# Shaping a nanobody against a DUF3887 protein

The target is a DUF3887 domain-containing protein from Cytophagales. Its site consists of two helical stretches and nearby loops, mixing hydrophobic and charged side chains.

Target sequence: MKTILFSGILWLLAATCFGQSSDMELTNKLKEKIALACKLTDKDQIQRMQELHQTLFKKIDKTLEGPASYELVFQKPDSTLSKDLFEFIQFERLCCPWLRFQLTFSPGDGPVLLRMGDSVETKEMVYLVMELDKLPNKH

Starting nanobody: QVQLQESGGGLVQAGGSLRLSCKASGILLILSLVTWYRQAPGKERELVALIIPSDFTNTVDSVKGRFTISRDNVQNTVYLEMNNLKPEDTAVYYCNAIVIRDRPEYWGQGTQVTVSS

In silico complex, binder last:
């Protein structure tokens, strides 16, 4: 049942994409191509990266689009955010060695900012890899 | 109108080299996932090489070390440089692009590569 976790995740995604079956097929083709573009091949490491991605995305308060990067804002960081971000970045650097990351910690309990990308080209890949089109907020 | 135009195919002896080109109009390849596919007679279309906007590339194991994908952003063209060609590389080669932001998919018409033994 080693593929059940991936099947379960894929099954949930299919259930949420009710009226757009052609969009679901294109999204799956992109994910397959992105997987080929990712250097990370260890299944356990990929699963952990996906778990961190889900956890962190729930904590994003807004996304700022710049000319060469995207910046994720964690307005009220909780006690686990810094550890989760550091672990996420460690895995993402294995997958995407071409991607620049910058963390900013505001004084005290102020916002934490994660900037990704350093060119128009890497910015477009951040949009795709981080699934920023699925965030409900606008820039 | 969006178009992908492949060129550079032809007949070559085993061990030879070819450089395929995929020139785009109507989209920017620097903002796209660009993939070369090939299809031999009676076989399914298979992925050969990929380039992403950050210039990261990958090739399938069967051509690794022999094929190189690259992009010229001024000419809006992606290349497949094929070296040490083998008869097994004989196929129609297709350029595919997916524009990342809005995700439309485009295909070229293909260019024939024939490698004689």

Numbering runs sequentially along each chain and follows no antibody scheme. Each variant is made from the working design, the best binder so far, and compared with it. All structures and outcomes here are computed predictions, untested by experiment.

## CDR2 beside the target's tryptophan

Binder I52 rests against target A37, W98 and M125. With I to V at position 52, does the binder become less sticky?

Yes, it is predicted to be less sticky, so isoleucine stays. The variant cannot be placed reliably, but valine, one carbon smaller, may underfill this hydrophobic patch.

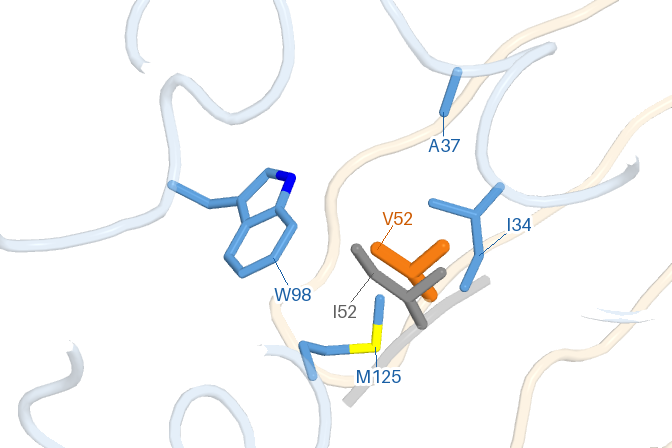
I to V at position 52 beside target I34, A37, W98 and M125, with the old side chain gray, the new one orange and target residues blue. Dashes in these pictures mark polar contacts in a single prediction; some don't hold up in repeat predictions, and the text doesn't count them.

Binder F56 leans on target W98. After F to L at position 56, is binding more or less avid?

Less avid, the prediction suggests, and phenylalanine stays. The new contacts are uncertain; a flat aromatic ring may fit here better than a branched chain.

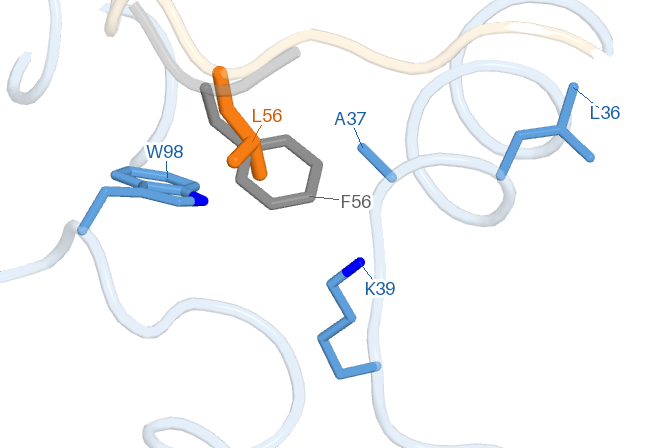
F to L at position 56, with target L36, A37, K39 and W98.

## CDR1 and the target's glutamates

Binder L31 only grazes target V120 and E124. True or false: L to R at position 31 would outperform the working design.

True, it is predicted to bind better, and it is kept. R31 forms a salt bridge with target E121, while binder R103 gains one with target E124. A positive charge probably suits this acidic stretch better than leucine does.

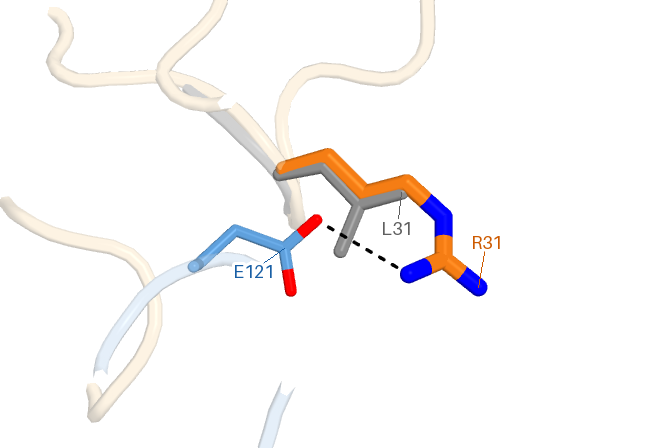
L to R at position 31 near target E121, with the old binder laid onto the new pose.

Binder I30 now has no lasting contact with the target. What does I to S at position 30 do to binding?

It strengthens predicted binding and is carried forward. Serine makes no lasting contact either, so contacts do not explain the gain.

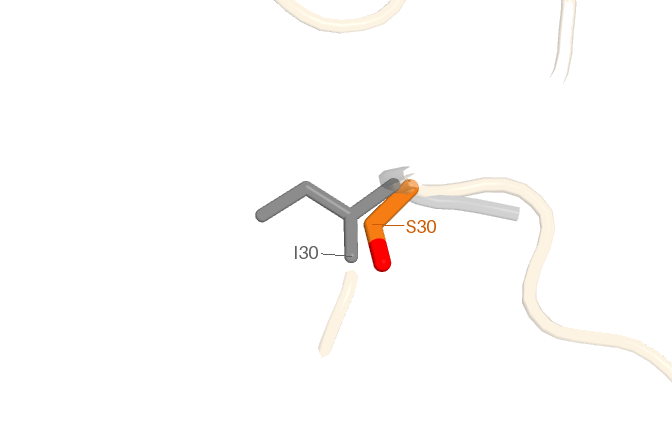
I to S at position 30, with no target residue close enough to draw.

## The hydrophobic patch and CDR3

Binder I52 touches target W98 and M125, while binder R101 skims target V120. Given I to F at position 52 and R to N at position 101, would the binder hold on more firmly?

Yes, a firmer hold is predicted, and both are kept. F52 additionally reaches target I34 and A37, and N101 hydrogen-bonds to the backbone of target V120. The ring plausibly fills the patch more fully, though either substitution could account for the gain.

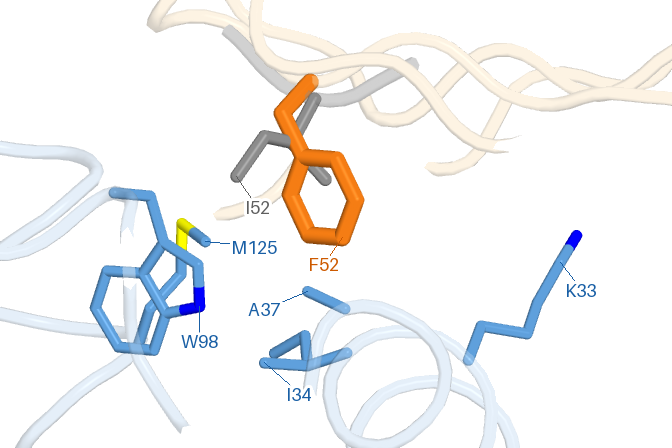
I to F at position 52, with target K33, I34, A37, W98 and M125.

Binder R31 pairs with target E121, L33 meets target L30 and K33, F56 meets target A37 and P97, and I100 spans target L30, E121, E124 and M125. With R to S at position 31, L to Q at 33, F to Y at 56 and I to L at 100, is the binder less sticky?

Yes, far less sticky by prediction, and none is kept. No dependable pose emerges. Losing the salt bridge and putting polar glutamine against a hydrophobic surface are plausible costs, but the four effects cannot be separated.

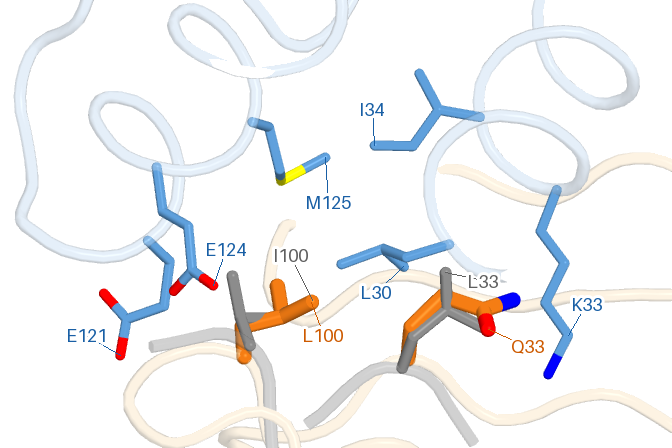
I to L at position 100 and L to Q at position 33, with target L30, K33, E124 and M125.

Binder F52 covers target I34, A37, W98 and M125. Binder R103 touches target L30 and L128, hydrogen-bonds to T27 and pairs with E124. After F to I at position 52 and R to I at position 103, is binding more or less avid?

Far less avid in the prediction, so both are dropped. I52 retains only target W98 and M125, and I103 lies against target D23 and L26. Losing arginine's polar bonds may matter, along with the reduced coverage at 52.

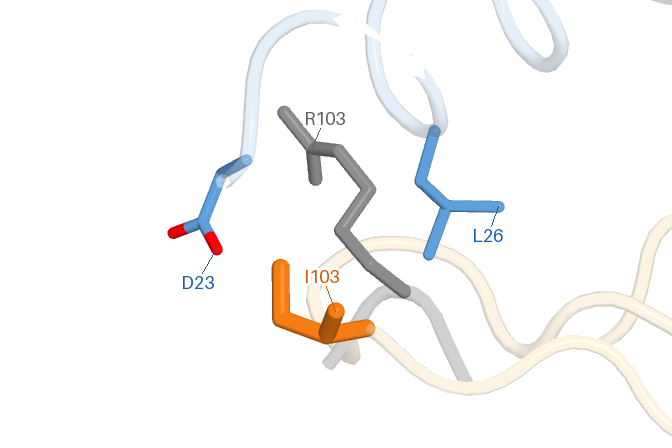
R to I at position 103 near target D23 and L26, with the old binder laid onto the new pose.

Alongside F52 on that patch, binder L33 touches target L30 and K33, P53 touches target E121, and N58 hydrogen-bonds to target L36's backbone. True or false: L to F at position 33, F to M at 52, P to S at 53 and N to I at 58 would together outperform the working design.

False, the variant is predicted to fall far short and is set aside. F33 adds target M125, S53 hydrogen-bonds to target E121, and I58 meets target L36 and A37. However, M52 misses target I34 and A37, and both the backbone bond at 58 and R31's salt bridge vanish, which may outweigh the additions.

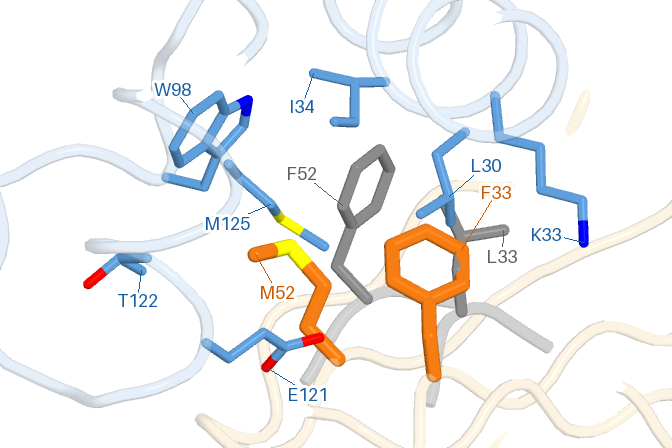
F to M at position 52 and L to F at position 33, with target L30, K33, W98, E121 and M125.

Binder P104 makes no consistent target contact. What does P to G at position 104 do to binding?

Nothing notable: predicted binding holds steady, and proline stays. Glycine also lacks a consistent contact, which may explain the tolerance.

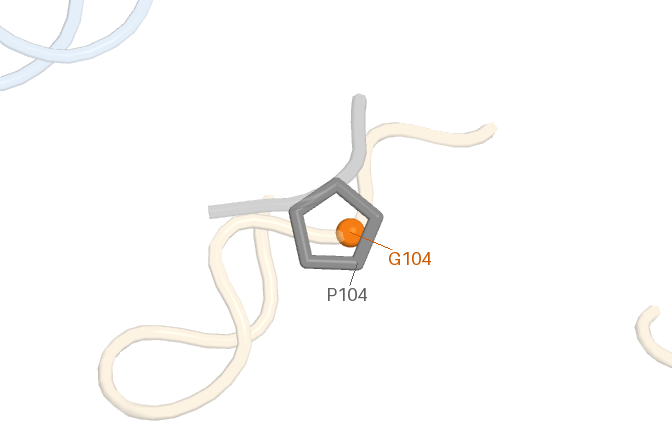
P to G at position 104, with no target residue near enough to show.

Binder F56 lies on target A37 and P97, and binder I98 on target K29, L30 and K33. Given F to S at position 56 and I to V at position 98, would the binder hold on more firmly?

No, a looser hold is expected, and neither is kept. S56 hydrogen-bonds to target P97's backbone and touches W98, but V98 only brushes target L30 and K33. Shrinking both side chains probably sacrifices hydrophobic packing.

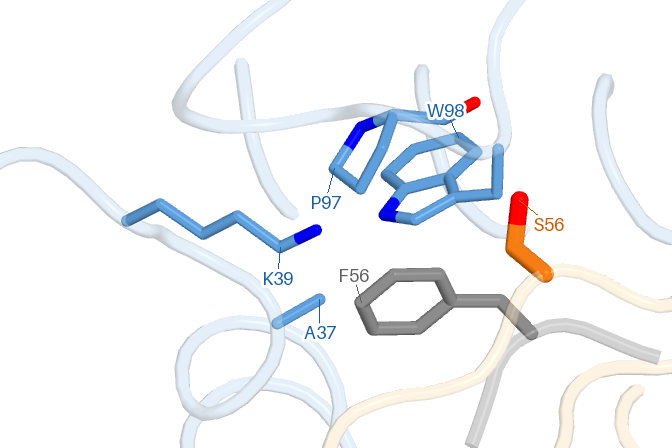
F to S at position 56, with target A37, K39, P97 and W98.

Binder F56 still meets target A37 and P97, and binder R103 still engages target T27, L30, E124 and L128. With F to I at position 56 and R to Y at position 103, does the binder become less sticky?

Yes, predicted stickiness falls sharply, so the working design stands. I56 touches target P97 and W98, while Y103 touches target L26 and L30 and hydrogen-bonds to E124. The missing ring at 56, the missing charge at 103 or both could be responsible.

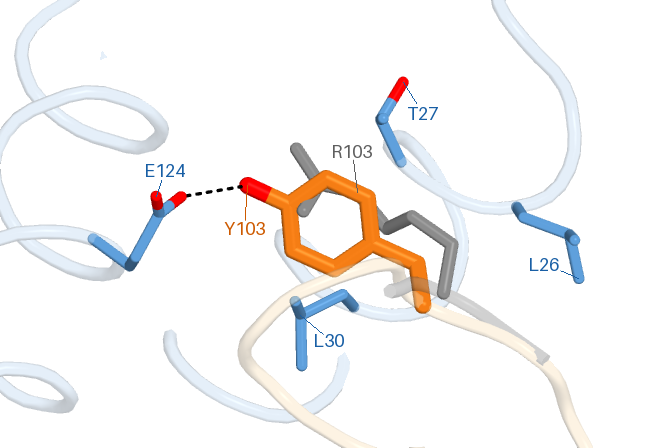
R to Y at position 103 near target L26, T27, L30 and E124, with the old binder laid onto the new pose.

## Around the target's lysine-bearing helix

Binder L33 contacts target L30 and K33, S54 grazes target W98, F56 contacts target A37 and P97, and P104 has no regular partner. After L to F at position 33, S to V at 54, F to Y at 56 and P to G at 104, is binding more or less avid?

More avid, as computed, and all four are carried forward. F33 adds target I34 and M125, Y56 keeps its predecessor's partners, and V54 and G104 touch the target only lightly. A ring at 33 bridging both helical stretches may help, but it is not tested alone and also appears in an earlier losing combination.

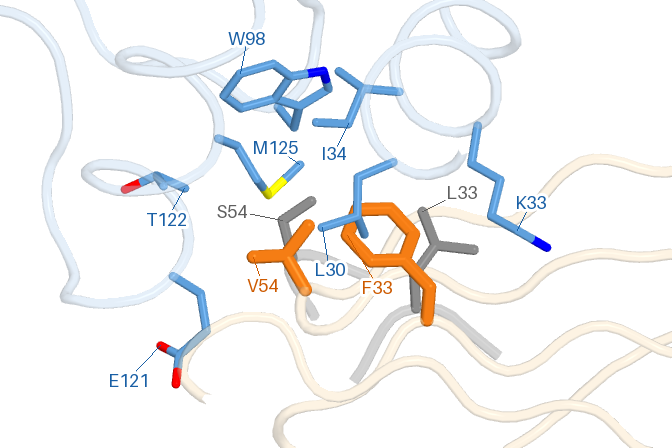
L to F at position 33 and S to V at position 54, with target L30, K33, I34, W98 and M125.

Binder F52 sits on target I34, A37, W98 and M125, while binder T57 has no stable contact. True or false: F to I at position 52 with T to P at position 57 would outperform the working design.

False, the two roughly tie in predicted binding, so nothing changes. I52 loses only target I34, and P57 finds no stable partner. Binder F33 now also covers target I34, perhaps making the ring at 52 less necessary.

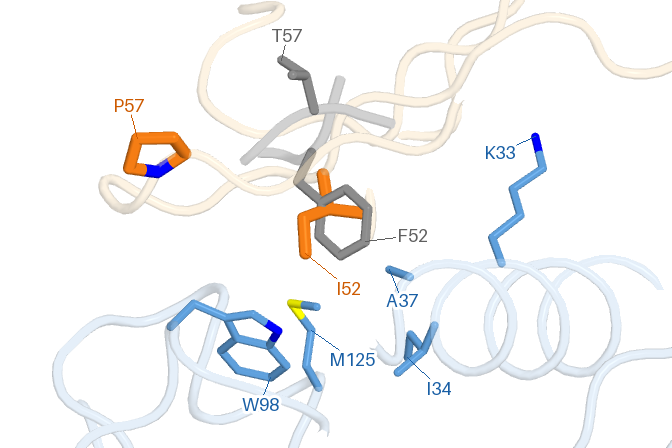
F to I at position 52 and T to P at position 57, with target I34, A37, W98 and M125.

Binder L50 presses on target K33, and binder Y56 on target A37 and P97. What do L to Y at position 50 and Y to N at position 56 do to binding?

They greatly weaken predicted binding and are discarded. Y50 touches target L36 and hydrogen-bonds to its backbone, while binder N58 loses its own bond there. N56 hardly reaches target A37 and P97. Crowding at 50 and lost ring packing at 56 are both possible causes.

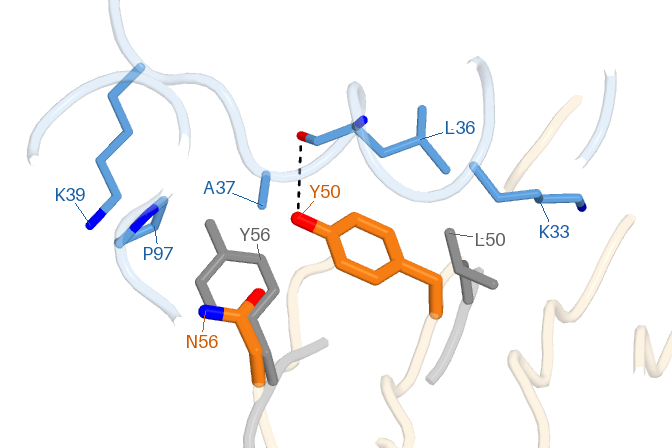
Y to N at position 56 and L to Y at position 50, with target K33, L36, A37 and P97.

Binder L50 still touches target K33, while binder E105 touches target L26 and forms a salt bridge with K29. Given L to Q at position 50 and E to Q at position 105, would the binder hold on more firmly?

No, the predicted hold is far weaker, and neither is kept. Q50 hydrogen-bonds to target K33's backbone, but binder T35 loses its bond to that lysine, and Q105 merely skims target K29 and K33. The new bond probably cannot replace the lost charge pair and leucine packing.

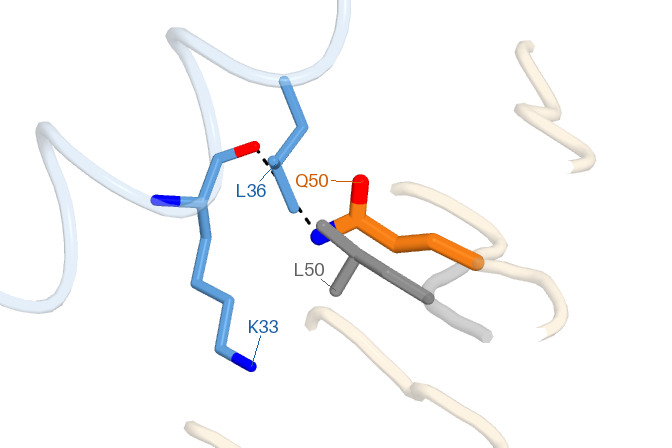
L to Q at position 50, with target K33 and L36.

## The whole interface

The best design carries S30, R31, F33, F52, V54, Y56, N101 and G104, and is predicted to bind far better than the starting nanobody.

Final sequence: QVQLQESGGGLVQAGGSLRLSCKASGILLSRSFVTWYRQAPGKERELVALIFPVDYTNTVDSVKGRFTISRDNVQNTVYLEMNNLKPEDTAVYYCNAIVINDRGEYWGQGTQVTVSS

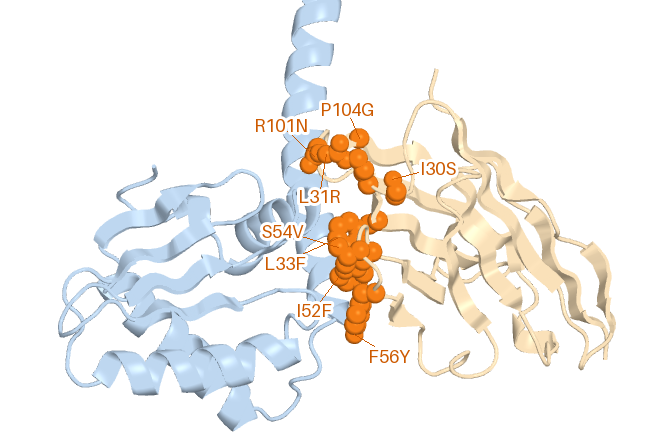
The final complex, with the target pale blue, the binder pale orange and side chains that differ from the start as orange spheres.

What does this target want from a binder? The predictions favor a well-filled hydrophobic center, with binder F33 and F52 over target I34 and M125, flanked by binder I98 and I100. Isoleucine can serve at 52 in some settings. Position 56 appears to prefer an aromatic ring beside target A37 and P97.

Around that center, they favor complementary polar groups: binder R31 against target E121, E105 against target K29, R103 by target T27, T35 and Y37 at target K33, and N58 at target L36's backbone.

They disfavor valine at 52 and nonaromatic residues at 56. Glutamine at 33 and replacement of binder L50, I98, R103 or E105 also look risky, although that evidence comes only from combined substitutions.